The binder covered a largely hydrophobic patch on a bacterial macro domain-containing protein, where the edge of a β-sheet lies beside a short helix and the loop that follows it. Every structure and effect on binding described here was computed, and none was measured.

Target sequence: MDIFLLDRNGGLVDLWQQYFSEDNVMPVRGFFDVFMDPYDVQCVVSPANSYGIMDGGYDGAITRYFGDGLQRCVQDHIINHYYGEQPVGTSFMVDIPGSDKKLIHTPTMRAPSAIADPLVVYRCMRTTLMCALNNRVESIVIPAFGGATGNVPYRSIAALMKEAYDQVMNPPKSLNWEYANRYLEDRFREM

Starting minibinder, 65 residues: GIETIKKMLRANEEMGISPPFLRYVLRKLAEEYPGVEVDVSKETREDLKRELRRVLEEILERLRR

In the starting model, K7, M8 and A11 on the binder's first helix lay against the target's D37, P38 and Y39 stretch. The next loop set M15 among hydrophobic side chains, while its G16 and S18 hydrogen-bonded to a target strand. From the binder's second helix, F21, Y24 and V25 covered the surface between target F4 and Y39.

Each mutant was made from the best design so far, the incumbent, and compared with it. All mutations were in the binder.

## Mutant 1: S18V

Once S18V was introduced, the design became a weaker predicted binder. The loop serine had held target P27 through both a backbone hydrogen bond and one from its side chain. Valine has no hydroxyl to supply the latter, a likely reason for the loss, although the mutant could not be placed reliably on the target. S18 stayed.

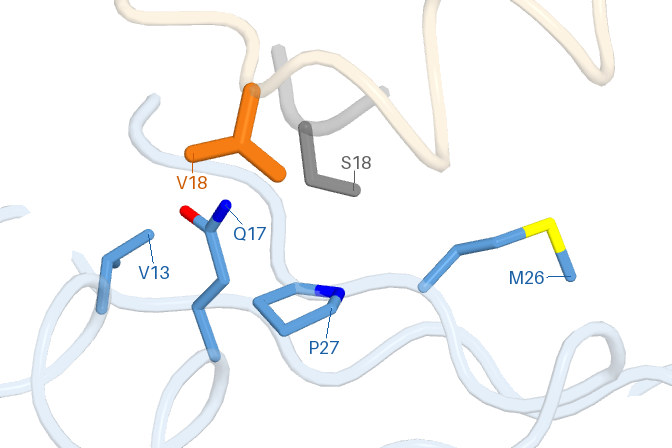
S18V near target Q17, M26 and P27, with the old side chain in gray, the new one in orange and target residues in blue. Only one of the repeated predictions is pictured each time, with dashes for its possible hydrogen bonds; the description keeps to bonds found in a majority of the models.

## Mutant 2: P20I

The predicted effect of P20I on binding was unfavorable. The proline, near the start of the second helix, had only grazed target D23, V25 and M26. With so little contact to lose and no dependable pose for the mutant, the cause was unclear. The starting design remained the incumbent.

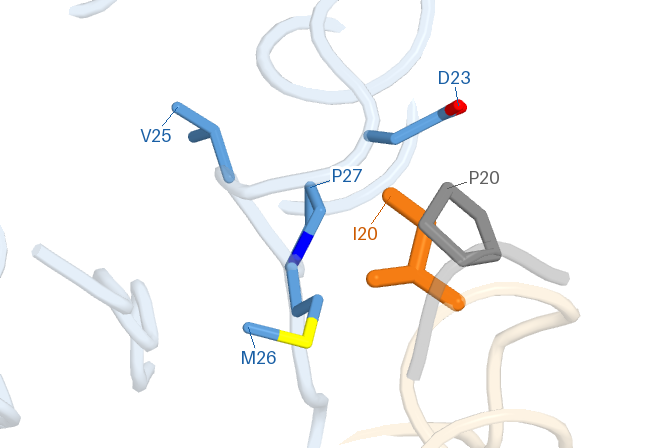
P20I laid onto the earlier design's pose, beside target D23, V25, M26 and P27.

## Mutant 3: I17A

I17A, when placed in the incumbent, shifted predicted binding strongly for the better. The contacts hardly explained it: isoleucine had brushed target P27 and Y39, and alanine brushed P27 and V28. Perhaps removing a β-branched side chain let the binder's loop settle more easily between its hydrogen-bonding residues, G16 and S18. This mutant became the incumbent.

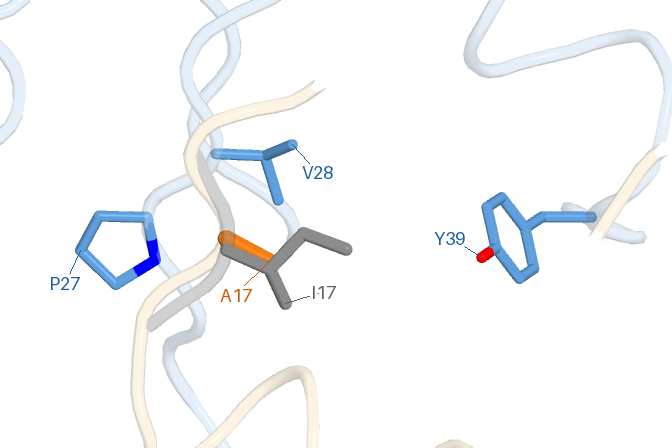
I17A with target P27, V28 and Y39.

## Mutant 4: P20S

In this binder, P20S sharply reduced predicted binding. Where proline had made only glancing contact, serine hydrogen-bonded to the backbone of target V25, and binder R45 gained a salt bridge with target D14. Those gains could not account for a loss. Proline's rigidity may have been worth more than a small polar side chain could repay, and P20 was kept.

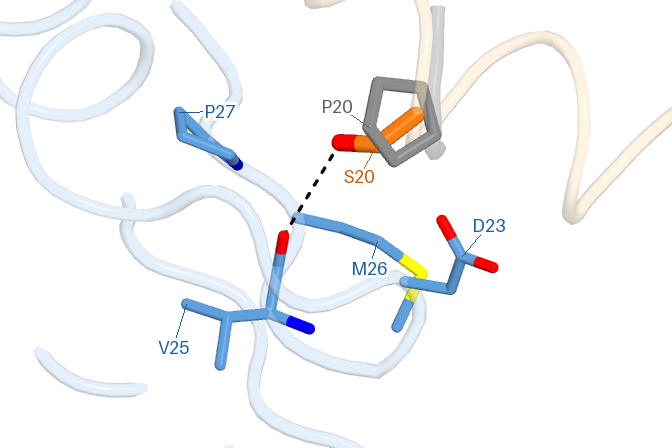
P20S beside target D23, V25, M26 and P27.

## Mutant 5: Y24H

With Y24H introduced, the binder was predicted to be neither appreciably tighter nor weaker. Histidine rested on target F4 and M26 just as tyrosine had, suggesting that a smaller, more polar ring could do the same job from the second helix. The incumbent was unchanged.

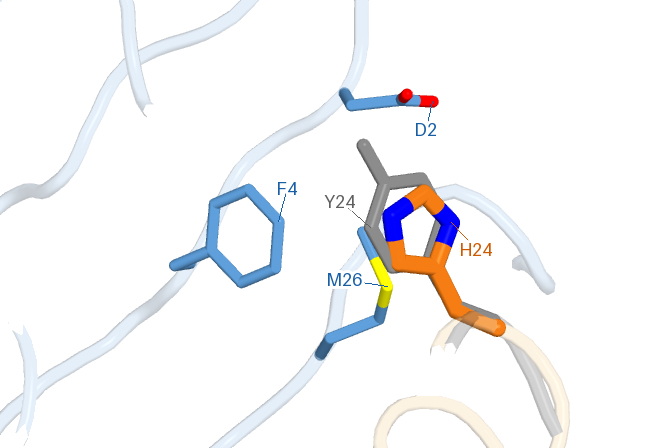
Y24H with target D2, F4 and M26.

## Mutant 6: P20R

The computed effect of P20R was essentially null. Arginine reached much farther than proline, hydrogen-bonding to the backbone of target F20, E22 and V25 and lying along S21, E22, D23 and M26. Binder Y24 also gained a hydrogen bond to target D2. The cost of ordering a long side chain and giving up proline may have canceled these gains. The mutation was not adopted.

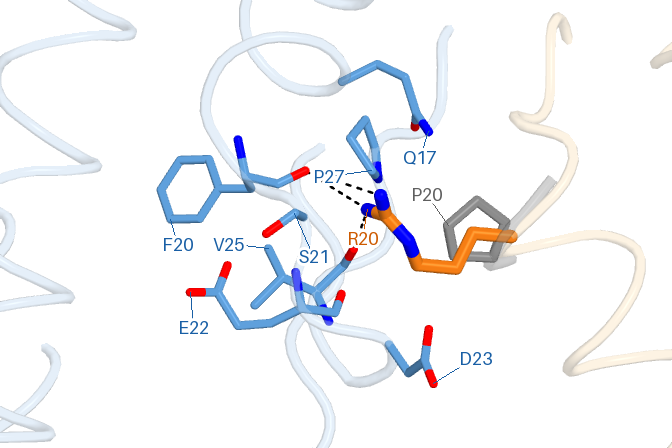
P20R among target F20, S21, E22, D23 and V25.

## Mutant 7: K7Y

Placed in the incumbent, K7Y shifted modelled binding far in the unfavorable direction. The lysine on the first helix had touched target D37 and P38 and formed a salt bridge with D37. Tyrosine kept both neighbors and added V34, but could not pair with the charge. Binder M8 also lost target Y39, and binder M15 lost target F35, while the bridge from binder R45 to target D14 reappeared. The missing charge and looser packing plausibly both mattered, and K7 stayed.

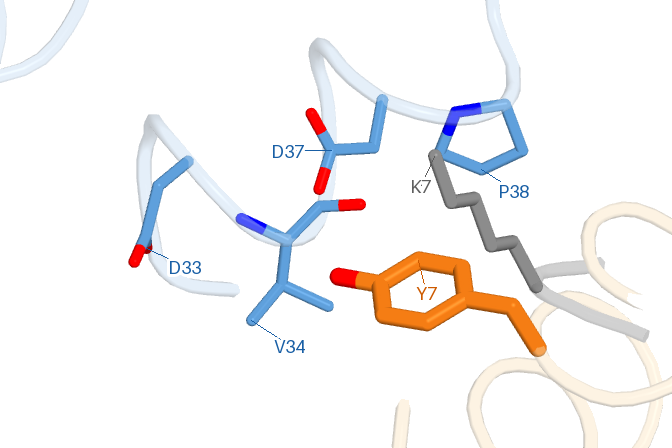
K7Y next to target D33, V34, D37 and P38.

## Mutant 8: E14R, G16N, Y24F

Together, E14R, G16N and Y24F greatly reduced predicted binding. At the end of the first helix, arginine leaned on target V34, which glutamate had only skimmed. In the loop, asparagine kept glycine's backbone hydrogen bond to target R29 and added packing there. Phenylalanine retained tyrosine's contacts with target F4 and M26 and reached D2. The contacts grew, so they offered no clear explanation, and no single mutation could be blamed. All were dropped.

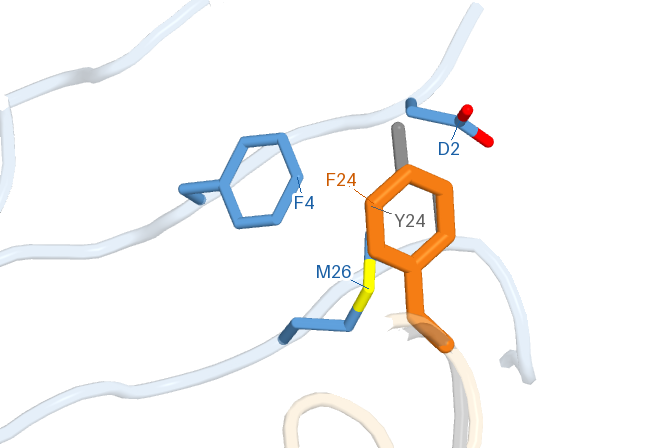
Y24F with target D2, F4 and M26.

## Mutant 9: M15Y, P19A, P20Y

Once M15Y, P19A and P20Y were introduced, the binder was expected to be far weaker, and its position on the target became uncertain. M15 had nestled among target V28, V34, F35 and Y39, whereas both prolines had scarcely met the target. A rigid tyrosine might not fit where flexible methionine did, or losing the prolines might have unsettled the start of the second helix. The incumbent stood.

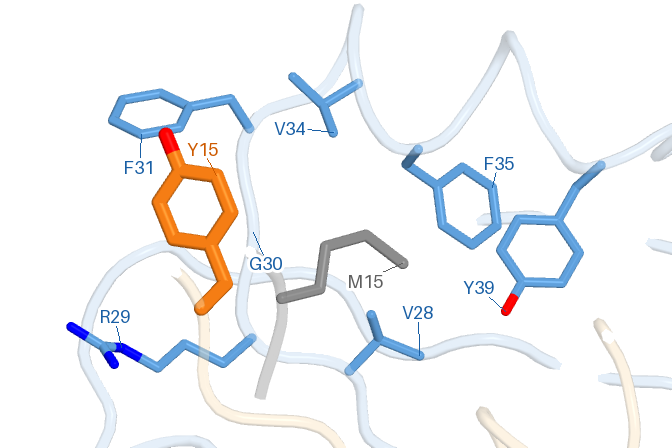
M15Y amid target V28, V34, F35 and Y39.

## Mutant 10: M8I, F21I, V25T

The combined effect of M8I, F21I and V25T was predicted to be unfavorable. Binder I8 kept methionine's contacts with target P38 and Y39 and added V34. I21 held most of phenylalanine's partners but fell short of target F35, and T25 traded valine's packing against target Y39 for a hydrogen bond. Elsewhere, binder K7 left target D37 and P38, and binder S18 lost its backbone pairing with target P27. The changes seemed to disturb how the whole binder sat, and none was kept.

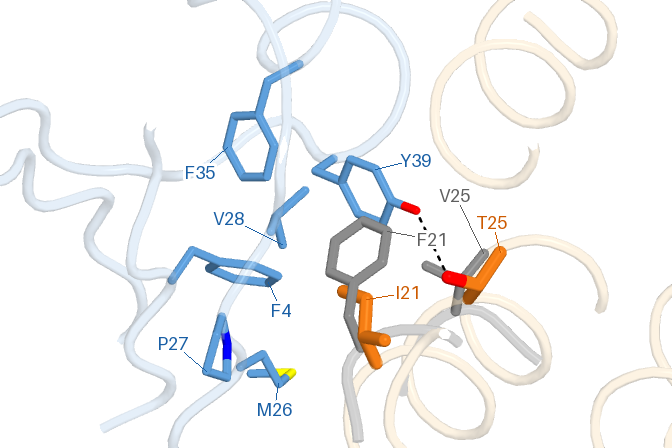
F21I and V25T facing target F4, M26, V28, F35 and Y39.

## Mutant 11: T4W, M8Q, Y24M

T4W, M8Q and Y24M, when placed in the incumbent, shifted predicted binding steeply downward and left no trustworthy pose. T4 had just reached target P38, M8 had covered P38 and Y39, and Y24 had covered F4 and M26. Added bulk at position 4, a polar amide at 8 or the missing ring at 24 could each have contributed. The set was discarded.

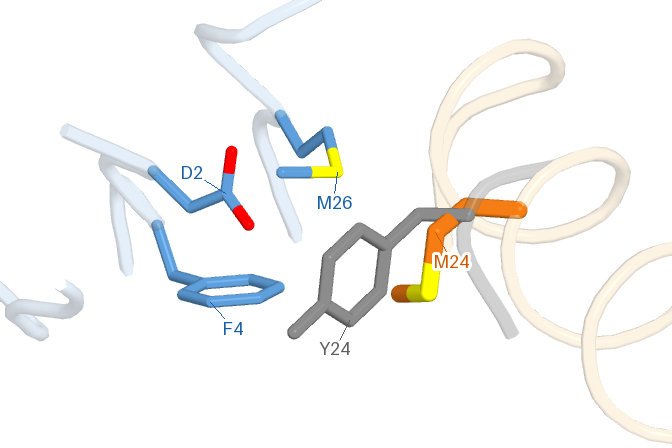
Y24M near target D2, F4 and M26.

## Mutant 12: E14Q, A17F, P19I

In this binder, E14Q, A17F and P19I cut computed binding severely. The original residues, in and around the loop, had made only light contact: E14 with target R29 and V34, A17 with P27 and V28, and P19 with Q17. A distorted loop was one possible cause, but the modelled complex was too uncertain to tell. None was carried forward.

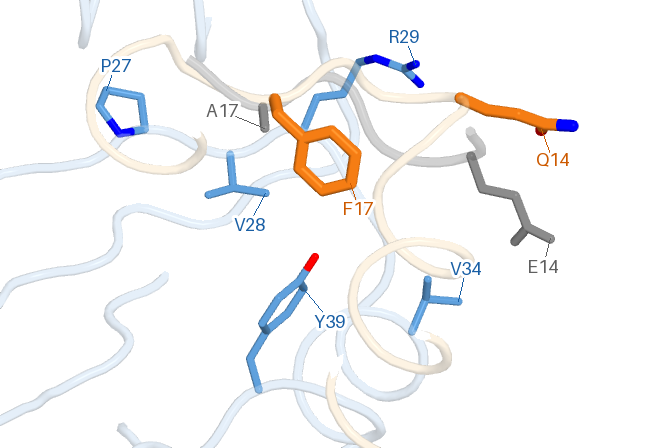
A17F and E14Q laid onto the earlier design's pose, near target P27, V28, R29 and V34.

## Mutant 13: A11W, F21M, Y24W

With A11W, F21M and Y24W introduced, the design became a much weaker predicted binder with no settled placement. F21 had spanned target F4, M26, V28, F35 and Y39, with binder Y24 sharing F4 and M26, while A11 had sat at the fringe of target V34, P38 and Y39. The tryptophans may have crowded the interface just as its central ring was removed. The incumbent held.

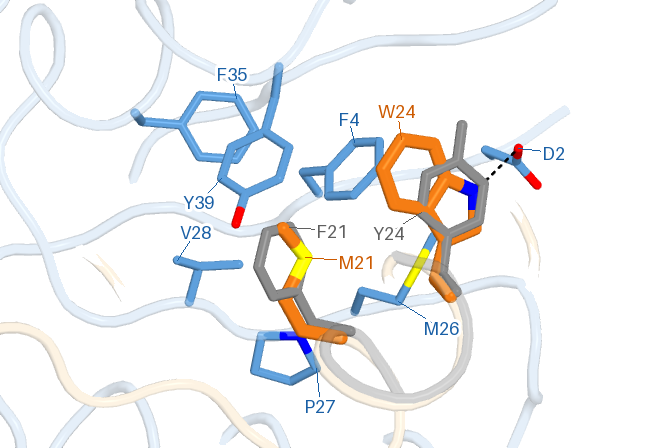
F21M and Y24W with target F4, M26, V28, F35 and Y39.

## Mutant 14: E14R, F21H, Y24E

The predicted effect of E14R, F21H and Y24E was strongly unfavorable, and again no reliable complex emerged. E14 had been peripheral, but F21 and Y24 had covered the hydrophobic surface around target F4 and M26. Burying histidine and a charged glutamate there would probably be costly, though the mutations were not tested apart. All were set aside.

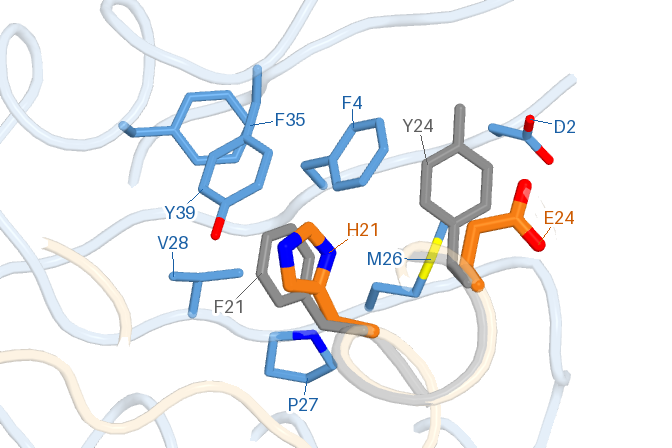
F21H and Y24E laid onto the earlier design's pose, beside target D2, F4, M26, F35 and Y39.

## Mutant 15: A17M, Y24H, R45K

Placed in the incumbent, A17M, Y24H and R45K produced a large favorable shift in predicted binding. M17 gave up alanine's faint contacts and had no lasting partner on the target. Neither did K45 on the third helix, like the arginine before it, and H24 kept tyrosine's place on target F4 and M26.

The gains appeared elsewhere: binder A11 settled against target P38, binder N12 hydrogen-bonded to target Y39, and binder P20 met target M26. This suggested an indirect improvement in fit. Y24H alone had been neutral, but the credit could not be assigned to any one mutation. All three entered the new incumbent.

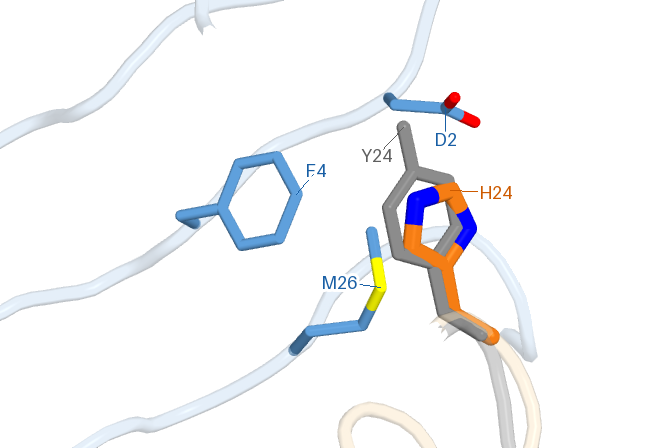
Y24H beside target D2, F4 and M26.

## Mutant 16: T4R

In this binder, T4R greatly reduced modelled binding. Threonine, early in the first helix, had hardly reached target P38, and arginine hydrogen-bonded to that residue's backbone. However, binder K7 lost its salt bridge to target D37, A11 its packing on P38, and N12 its hydrogen bond to Y39. The new bond may have drawn the helix out of a better position. T4 stayed.

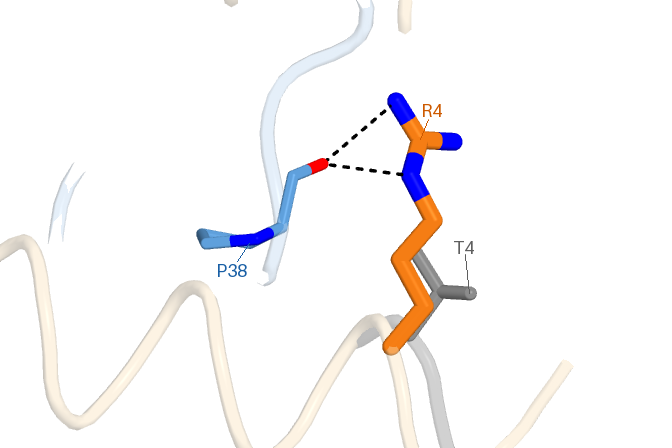
T4R next to target P38.

## Mutant 17: E14D

Once E14D was introduced, predicted binding was about as tight as before. Glutamate had rested against target V34 in this incumbent, while the shorter aspartate only grazed R29 and V34. That packing apparently contributed little, and the incumbent was retained.

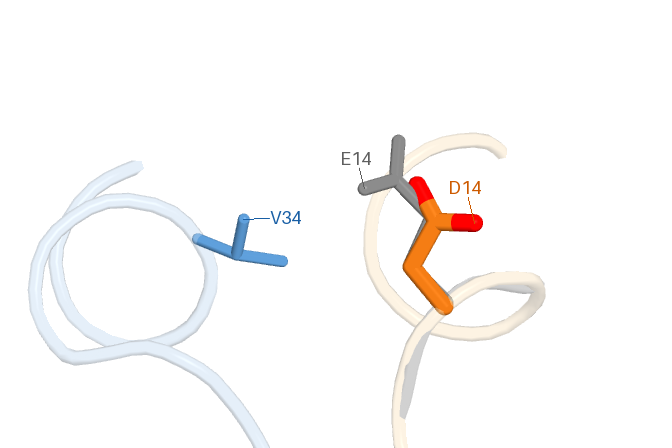
E14D beside target V34.

## Mutant 18: H24W

The computed effect of H24W was unfavorable. Tryptophan kept histidine's contacts with target F4 and M26 and added a hydrogen bond to D2. Yet binder K7, A11 and N12 lost the same interactions as with T4R. The larger ring may have tilted the binder at the expense of its first helix, and H24 was kept.

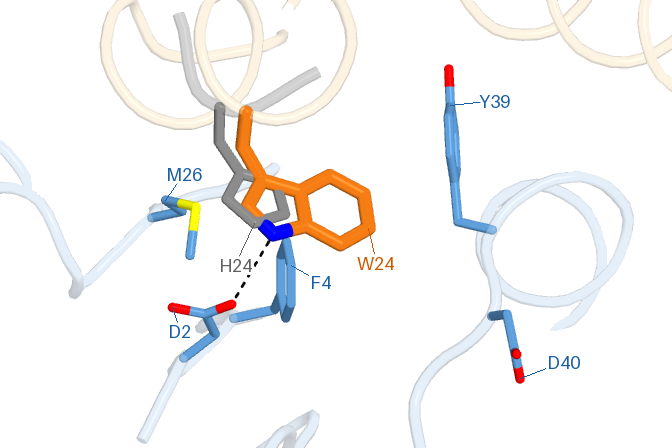
H24W with target D2, F4, M26, Y39 and D40.

## What the target asked of a binder

The best design overall was mutant 15, predicted to bind far better than the start. It carried I17M, reached by way of alanine, along with Y24H and R45K.

Final sequence: GIETIKKMLRANEEMGMSPPFLRHVLRKLAEEYPGVEVDVSKETKEDLKRELRRVLEEILERLRR

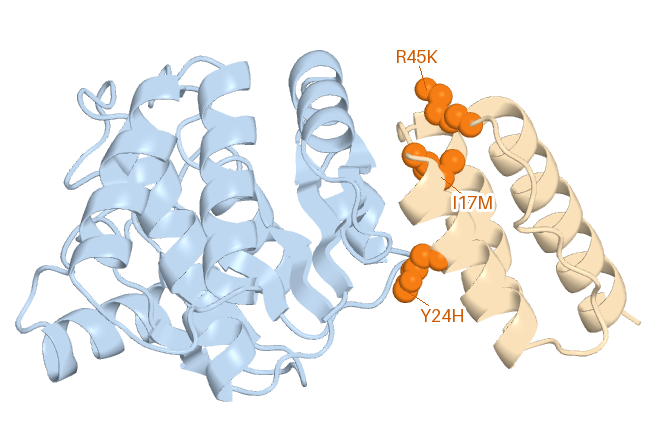
The final complex, with the target in pale blue, the binder in pale orange and side chains that differ from the start as orange spheres.

The predictions favored a hydrophobic center, with binder M15 and F21 sharing target V28, F35 and Y39, and binder M8 and V25 closing around Y39. Every mutant that altered these residues fared worse, though always with several mutations at once. Along the target strand, the favored loop paired G16 with target R29 and used both the backbone and hydroxyl of S18 to hold target P27. On the first helix, the best model had positively charged K7 opposite target D37, small A11 against P38, and the amide of N12 bonded to Y39.

At binder position 24, the predictions preferred histidine or tyrosine to tryptophan. At 20, proline and arginine did better than isoleucine or serine, and at 14 either acidic residue served. Position 17 mattered despite little contact: alanine beat isoleucine, yet the best design had methionine, so small size alone did not seem to be the rule.

The predictions argued against replacing the S18 hydroxyl or the K7 charge, and, less directly, against making the center polar or crowding it with large rings. They also disfavored gaining a hydrogen bond at the rim when it loosened the first helix's hold on target D37, P38 and Y39.